The target was a bacterial carrier domain-containing protein, and the binder was an antibody Fv with a heavy and a light chain.

Target sequence: MVRMEQIKEQLVFFLQNEIFDSSIRIDPDTDLFETGFDSFSLVKLLVFIEKKYNLRIPEEKLTEDTLRDVNRISELIYAFQKD

Starting Fv: VH: QVQLQESGPGLVKPSETLSLTCTVSGGSDSSRYIYEGWIRQPPGKGLEWIGSILGSVPLRYNPSLKSRVTISVDTSKNQFSLKMNSMTAADTAVYYCARNILTAEELLRAHKDGYFAYWGQGTLVTVSS VL: QSALTQPPSVSGAPGQRVAISCTGSSANIGAGNYVHWYQQLPRTAPKLLIYGNSNRPSGVPDRFSGSQSGTSASLVITGLQPEDEADYFCQSFDDSLNASVFGTGTKVTVL

Here is the predicted structure of the unmutated complex.
């Protein structure tokens, strides 16, 4: 089980280093879709989540609202680890 | 055994909004993501991609259409929909909904957008003055 | 002005080989974006025939094969059968258009 704070740190690190240019700052409440998160970025994020947390996001949770920022994504990941 | 069925009006007046729904039966599994889209084909002509979604996240719309197109999903009904504003005679076509079920790695290897393994039968939409 | 161009038609006798080209550019096939192929029998919906340049879905006969080189792709049908008479479309992503595009389509006629 990965703690909520660790999930947030890991997601911010991934987004900052693998998805967004260094000139764009990512914080846990940054709206990803308004910041330039495109379809390729979404697929890369899904791959990261699967490899890091051994988790696939269920269809009903694969929404812009659920994936809007690191806080929401972290809550989703944490919830699926708990069952 | 994925099946898709388009539904909606076959006749639309110029300047009105087209609304189509695709009802999907058959399965995803927990190892794969659902990639969906709308494609149209004017009578006797080629295929034109309208837009694609992954789950409920719109991935892309055709730039020539994006100002008047919205694709949405109702997961409680296993449906996804197309709305297209300001219809003209040039929009007369057979409209297809289509789907694939892909792992995230398969989507990544498809280089941006995926491809469509399952198609509805198509529904003719005529825009008539 | 299509981003992916195909010959309007090709023909062959039963048992023969036909090839269908899909000519793109550095913005699509030449950028390394995959090519997918669809078969559309008369008055039916398209059916996925080839994905990822050369992969056949289950149920597609091995007489259909796809390949990619440079800015172009090719679909080859060997052992042509009467039921192969259909329209064929390639598909790829175009980086300049930021859009998925279909080729212009090719009608295959079995003589």
């Amino acid at each position: 089980m990965v703690r909520m704070e660790q999930i947030k740190e890991q997601l911010v690190f991934f987004l900052q280093n693998e998805i967004f240019d260094s000139s764009i700052r990512i914080d846990p409440d940054t709206d990803l879709f308004e910041t330039g998160f495109d379809s390729f970025s979404l697929v890369k994020l899904l791959v990261f989540i699967e490899k890091k947390y051994n988790l696939r996001i269920p269809e009903e949770k694969l929404t812009e609202d659920t994936l809007r920022d690191v806080n929401r994504i972290s809550e989703l990941i944490y919830a699926f680890q708990k069952d | 055994q994925v099946q898709l069925q388009e539904s909606g009006p076959g006749l639309v007046k110029p300047s009105e909004t087209l609304s189509l729904t695709c009802t999907v039966s058959g399965g995803s599994d927990s190892s794969r993501y659902i990639y969906e889209g709308w494609i149209r084909q004017p009578p006797g002509k080629g295929l034109e991609w309208i837009g694609s979604i992954l789950g409920s996240v719109p991935l892309r719309y055709n730039p020539s259409l994006k100002s008047r197109v919205t694709i949405s999903v109702d997961t409680s009904k296993n449906q996804f929909s197309l709305k297209m504003n300001s219809m003209t005679a040039a929009d007369t076509a057979v409209y297809y909904c289509a789907r694939n079920i892909l792992t995230a790695e398969e989507l990544l290897r498809a280089h941006k957008d995926g491809y469509f393994a399952y198609w509805g039968q198509g529904t003719l939409v005529t825009v008539s003055s | 002005q299509s981003a992916l161009t195909q010959p309007p038609s090709v023909s062959g006798a039963p048992g023969q080989r036909v090839a269908i080209s899909c000519t793109g550019s550095s913005a699509n096939i030449g950028a390394g974006n995959y090519v997918h192929w669809y078969q559309q029998l008369p008055r039916t919906a398209p059916k996925l025939l080839i994905y990822g340049n050369s992969n056949r879905p289950s149920g597609v006969p091995d007489r259909f094969s796809g390949s990619q080189s440079g800015t172009s792709a090719s679909l080859v049908i060997t052992g042509l059968q009467p039921e192969d008479e259909a329209d064929y479309f390639c598909q790829s992503f175009d980086d300049s258009l930021n859009a998925s595009v279909f080729g212009t389509g090719t009608k295959v006629t079995v003589l």

The site was a largely helical face of the target. Its hydrophobic residues included Phe33, Phe40, Leu42, Val43, Leu46, Val47 and, in a loop, Leu62. Around them lay polar and charged residues such as Ser39, Glu50, Lys51, Arg56 and Glu59. The starting design, which served as the first lead, met this face with the three CDR loops of its heavy chain.

Numbering runs sequentially along each chain, not by an antibody scheme. Every structure and outcome here was computed, and none was measured at the bench.

## Mutant 1: heavy 54

Glutamate in place of heavy Leu54 ranked far lower than the starting design. The leucine, in CDR-H2, had rested against target Leu42 and Leu62. The mutant could not be placed reliably on the target, probably because a carboxylate is costly to bury among such hydrocarbon side chains.

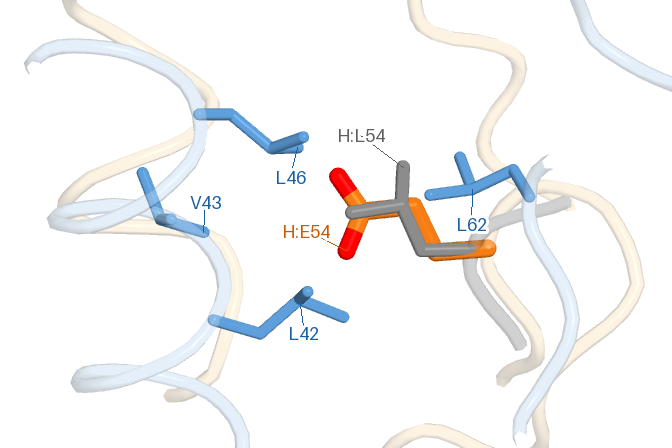
Glutamate in place of heavy Leu54, overlaid on the earlier pose near target Leu42 and Leu62, with the old side chain gray, the new one orange and target residues blue. These views use one predicted model apiece and draw its polar contacts as dashes; the text follows the consensus of the predictions, so the two can differ.

## Mutant 2: heavy 54 and 56

Phenylalanine in place of heavy Leu54, with valine in place of heavy Ser56, made a poorer predicted binder. The ring kept the leucine's partners and reached target Val43 and Leu46. However, the backbone hydrogen bond from heavy 56 to target Leu62 disappeared, and heavy Val57 lost target Thr63 and Glu64. Loosening this edge of CDR-H2 may have outweighed the new packing.

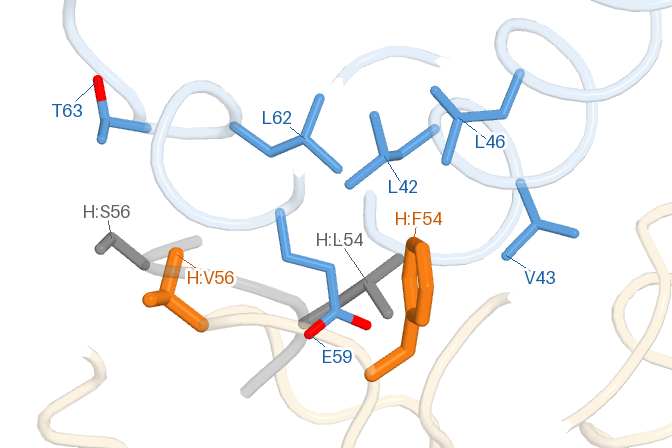
Phenylalanine in place of heavy Leu54 and valine in place of heavy Ser56, with target Leu42, Val43, Leu46, Leu62 and Thr63.

## Mutant 3: heavy 56 and 57

Histidine in place of heavy Ser56 and isoleucine in place of heavy Val57 were together predicted to strengthen binding, and this mutant became the current lead. Histidine preserved the backbone bond to target Leu62 and the contact with Thr63. Isoleucine kept valine's hold on target Phe33, Leu42, Thr63 and Glu64 and added Leu62, while heavy Leu108 gained target Val47. Fuller hydrophobic packing is a plausible explanation, though neither substitution was tested alone.

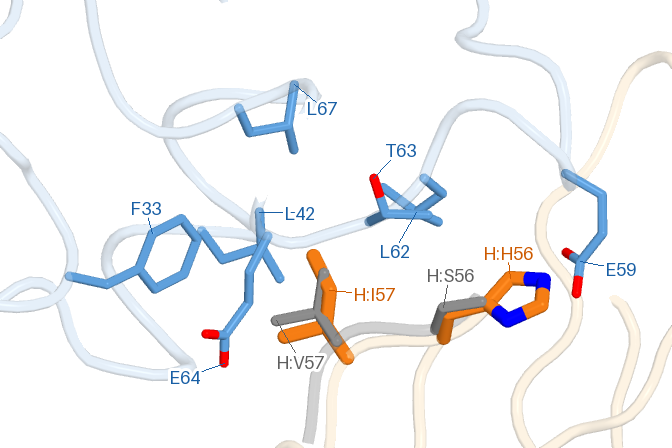
Histidine in place of heavy Ser56 and isoleucine in place of heavy Val57, with target Phe33, Leu42, Leu62, Thr63 and Glu64.

## Mutant 4: heavy 55

Glutamine in place of heavy Gly55 was predicted to weaken binding sharply. The glycine had only grazed target Glu59 and Leu62, yet the mutant had no dependable docking position. The loop may need the compactness or unusual backbone angles that glycine allows.

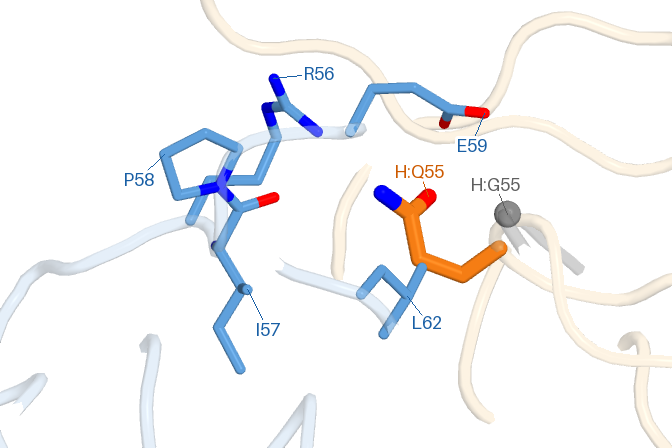
Glutamine in place of heavy Gly55, overlaid on the earlier pose near target Glu59 and Leu62.

## Mutant 5: heavy 31 and 33

With aspartate in place of heavy Ser31 and arginine in place of heavy Tyr33, the design ranked far lower. This CDR-H1 tyrosine had lain against target Leu46, Arg56, Ile57 and Leu62, hydrogen bonding to Glu50 and the Ile57 backbone. Arginine kept the backbone bond and formed salt bridges with target Glu50 and Glu59, but lost Leu46 and brought positive charge close to Arg56. Heavy 31 stayed marginal, so the salt bridges seemingly could not replace the ring.

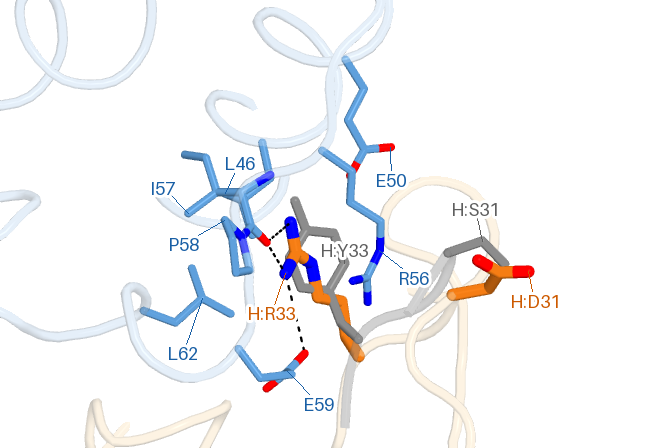
Aspartate in place of heavy Ser31 and arginine in place of heavy Tyr33, with target Leu46, Glu50, Arg56 and Glu59.

## Mutant 6: heavy 33 and 55

Tryptophan in place of heavy Tyr33, paired with glutamate in place of heavy Gly55, gave a much poorer predicted binder. The pose shifted, leaving the larger ring against target Val43, Leu46, Val47 and Glu50 without tyrosine's hydrogen bonds. The glutamate found no lasting partner. Heavy Arg32 gained a salt bridge to target Glu50, but CDR-H1 lost its backbone bonds to target Arg56. Either substitution could have displaced the antibody.

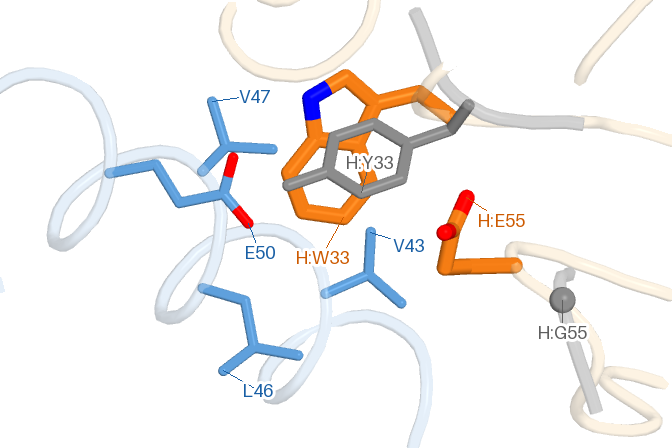
Tryptophan in place of heavy Tyr33 and glutamate in place of heavy Gly55, with the old binder overlaid on the new pose near target Val43, Leu46, Val47 and Glu50.

## Mutant 7: heavy 57 and 104

Valine in place of heavy Ile57 and proline in place of heavy Ala104 ranked far below the current lead, and the binding mode became uncertain. The alanine had nestled against target Leu46 and Val47. Since valine at heavy 57 had been tolerated in the starting design, proline is the likelier cause, perhaps by distorting the CDR-H3 backbone.

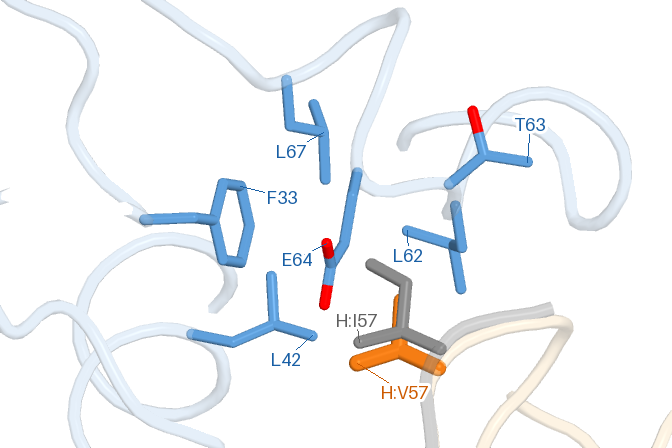
Valine in place of heavy Ile57, with target Phe33, Leu42, Leu62, Thr63 and Glu64.

## Mutant 8: heavy 36 and 59

Lysine in place of heavy Glu36 and phenylalanine in place of heavy Leu59 produced a better predicted binder, which took over as the current lead. The glutamate had had no regular partner, whereas lysine formed a salt bridge with target Glu59. Phenylalanine extended leucine's contact with target Ser39 to Val43, and its backbone hydrogen bonded to Ser39. Heavy Lys112 let go of target Phe40. Both the matched charge and the broader nonpolar contact may have helped.

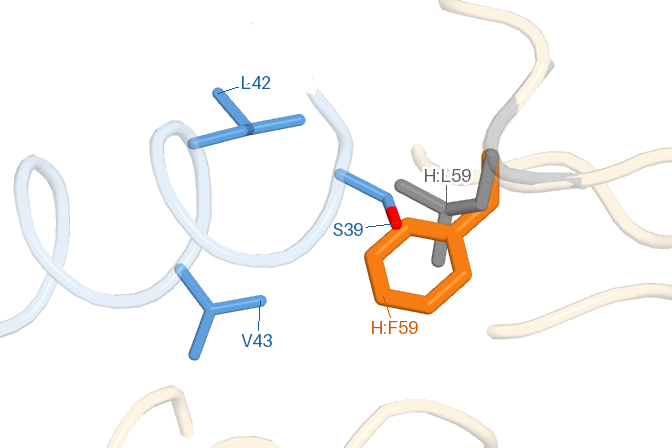
Phenylalanine in place of heavy Leu59, with target Ser39, Leu42 and Val43.

## Mutant 9: heavy 31 and 33

Tryptophan in place of heavy Ser31, alongside isoleucine in place of heavy Tyr33, was predicted to weaken binding greatly. Tryptophan leaned on target Arg56, but the backbone bond to that residue was gone. Isoleucine retained only target Leu62, presumably because it lacks both the reach and the hydroxyl of tyrosine.

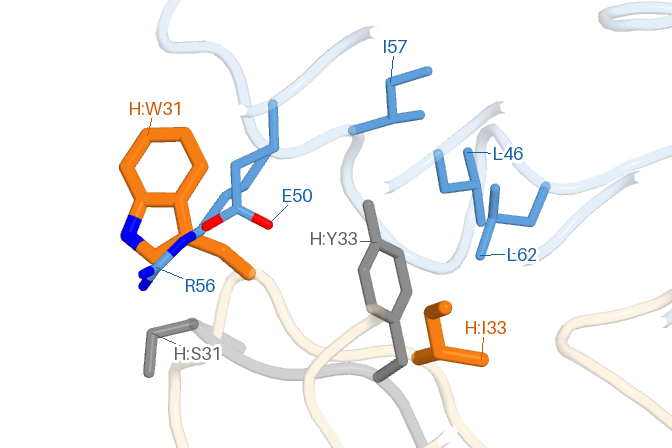
Tryptophan in place of heavy Ser31 and isoleucine in place of heavy Tyr33, with target Leu46, Glu50, Arg56, Ile57 and Leu62.

## Mutant 10: heavy 105 and 112

A mutant with glycine in place of heavy Glu105 and serine in place of heavy Lys112 ranked far lower and had no trustworthy pose. In the current lead, the glutamate only brushed target Val47 and Lys51, and the lysine Ser39 and Phe40. Such faint contacts hardly explain the result. Glycine may have made CDR-H3 too flexible.

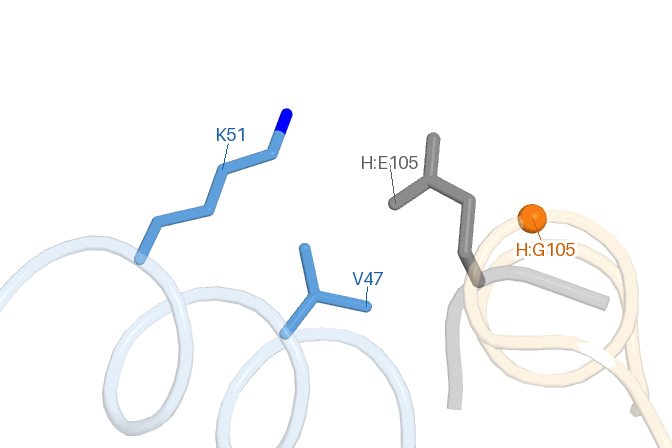
Glycine in place of heavy Glu105, overlaid on the earlier pose near target Val47 and Lys51.

## Mutant 11: heavy 34 and 56

Phenylalanine in place of heavy Ile34 and tyrosine in place of heavy His56 yielded a far poorer predicted binder. Phenylalanine stayed against target Glu59 and added a backbone hydrogen bond to it. Tyrosine kept histidine's contacts with target Glu60 and Thr63 and the backbone bond to Leu62, and now also lay against that leucine. Nothing in these contacts accounts for the drop.

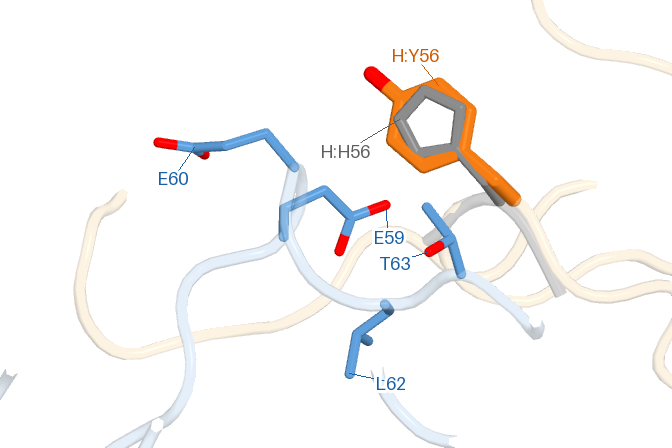
Tyrosine in place of heavy His56, with target Glu59, Glu60, Leu62 and Thr63.

## Mutant 12: heavy 31 and 103

Lysine in place of heavy Ser31 and tyrosine in place of heavy Thr103 left the ranking about level, so the current lead stayed. Heavy 31 lost its backbone bond to target Arg56, and the tyrosine made no consistent contact where threonine had skimmed that arginine. Both positions appeared peripheral.

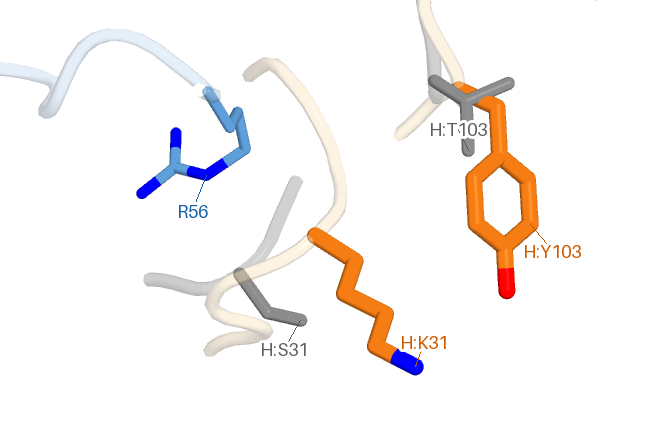
Lysine in place of heavy Ser31 and tyrosine in place of heavy Thr103, with target Arg56.

## Mutant 13: heavy 33 and 36

Predicted binding weakened steeply with alanine in place of heavy Tyr33 and phenylalanine in place of heavy Lys36. Alanine reduced tyrosine's network to a faint touch on target Leu62, and phenylalanine could not maintain the salt bridge to target Glu59. Heavy Phe59 also lost its bond to target Ser39. Stripping CDR-H1 of both packing and charge pairing probably explains the fall.

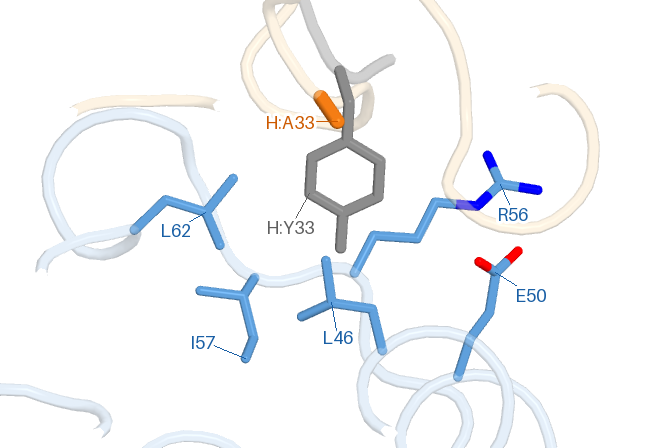
Alanine in place of heavy Tyr33, with target Leu46, Glu50, Arg56, Ile57 and Leu62.

## Mutant 14: heavy 112

Arginine in place of heavy Lys112 ranked about the same as the current lead and was not kept. Lysine had hovered near target Ser39 and Phe40, and arginine engaged nothing steadily, as might be expected of a conservative exchange at the rim.

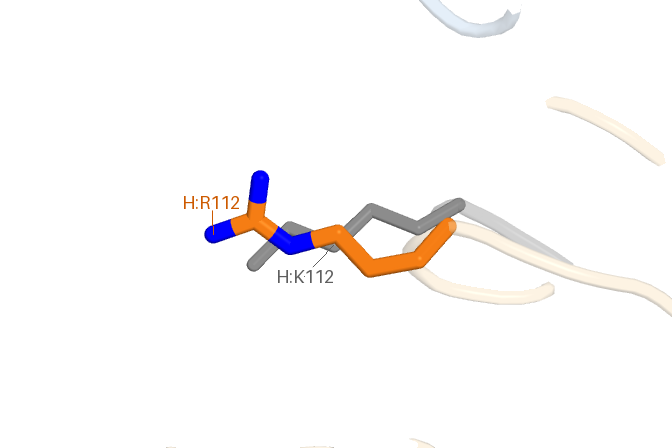
Arginine in place of heavy Lys112, with no target residue near enough to draw.

## Mutant 15: heavy 31 and 60

Glutamate in place of both heavy Ser31 and heavy Arg60 left predicted binding essentially unchanged, and the current lead stood. Heavy Glu60 hydrogen bonded to target Ser39 as arginine had, which suggests that a serine hydroxyl can accept partners of either charge. The backbone bonds from heavy 31 to target Arg56 and from heavy Phe59 to target Ser39 lapsed without evident cost.

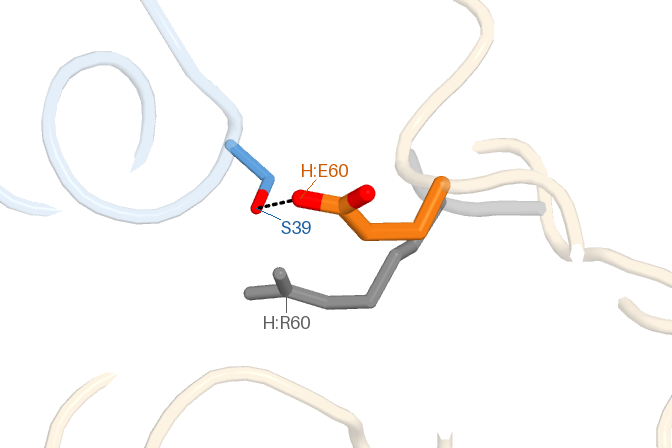
Glutamate in place of heavy Arg60, with target Ser39.

## Mutant 16: heavy 36 and 107

Asparagine in place of heavy Lys36, combined with tyrosine in place of heavy Leu107, ranked lower. Tyrosine simply inherited leucine's contact with target Val43. The shorter, neutral asparagine gave up the salt bridge to target Glu59, and heavy Arg60 lost its bond to target Ser39. The missing charge pair is a likely contributor, although it was not isolated.

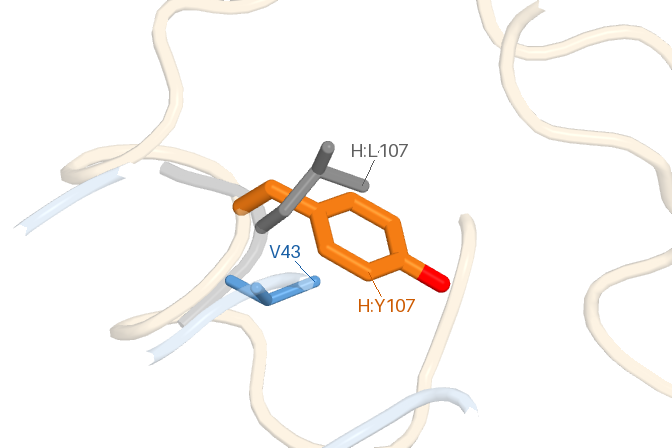
Tyrosine in place of heavy Leu107, with target Val43.

## Mutant 17: heavy 101

Glutamate in place of heavy Ile101 was predicted to strengthen binding, making this mutant the current lead. Neither side chain at this CDR-H3 position made sustained contact with the target, and heavy Phe59 lost its backbone bond to target Ser39. The contacts do not explain the gain, which may have been an indirect effect on the loop.

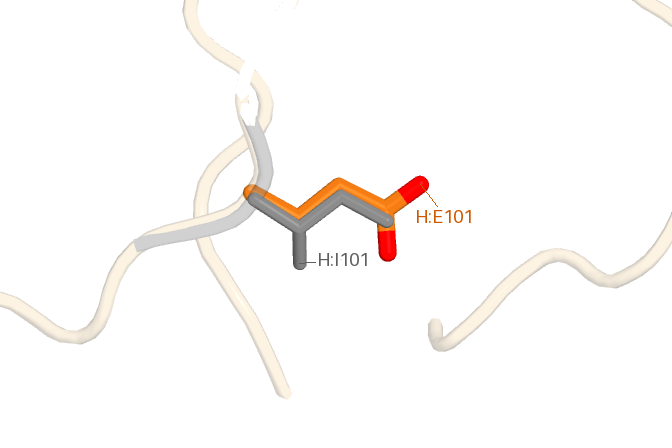
Glutamate in place of heavy Ile101, with no target residue close enough to draw.

## What the target asks of a binder

Mutant 17 was the best design overall. It ranked far higher than the start, had a confidently predicted interface, and carried forward heavy Lys36, His56, Ile57, Phe59 and Glu101.

Final Fv: VH: QVQLQESGPGLVKPSETLSLTCTVSGGSDSSRYIYKGWIRQPPGKGLEWIGSILGHIPFRYNPSLKSRVTISVDTSKNQFSLKMNSMTAADTAVYYCARNELTAEELLRAHKDGYFAYWGQGTLVTVSS VL: QSALTQPPSVSGAPGQRVAISCTGSSANIGAGNYVHWYQQLPRTAPKLLIYGNSNRPSGVPDRFSGSQSGTSASLVITGLQPEDEADYFCQSFDDSLNASVFGTGTKVTVL

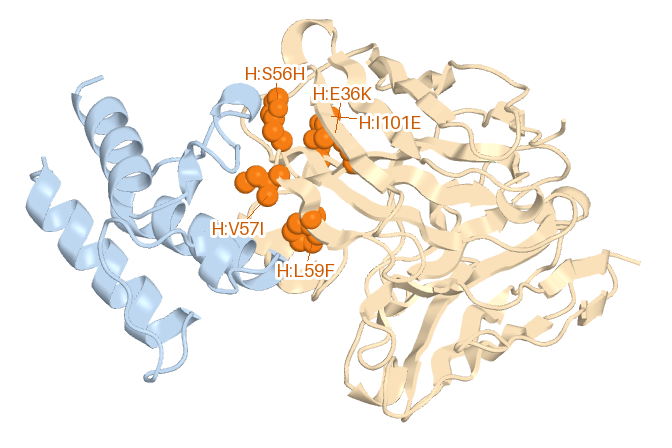
The whole final complex, with the target pale blue, the binder pale orange and side chains that differ from the start as orange spheres.

The predictions favored nonpolar cover for the target's hydrophobic face, all supplied by the heavy chain. Heavy Leu54 met target Leu62, heavy Ile57 spanned target Phe33, Leu42 and Leu62, and heavy Phe59 reached target Val43. From CDR-H3, small heavy Ala104 fitted against target Leu46 and Val47, while heavy Leu107 and Leu108 covered target Val43 and Phe40 between them.

They also favored tyrosine at heavy 33, with its ring among target Leu46, Arg56 and Leu62 and a hydrogen bond to the Ile57 backbone. Every mutant replacing it ranked far lower, though each had a second substitution. The favored polar contacts were heavy Lys36 with target Glu59, heavy Glu105 with target Lys51, and the backbone bond from heavy His56 to target Leu62. Glutamate was preferred to isoleucine at heavy 101 for reasons that remained unclear, while heavy 31, 60, 103 and 112 tolerated some change.

The predictions argued against a negative charge at heavy 54 and against replacing heavy Gly55. On the less certain evidence of paired substitutions, they also argued against proline at heavy 104, glycine at heavy 105, loss of the charge at heavy 36, and aromatic enlargement of heavy 34 and 56 together.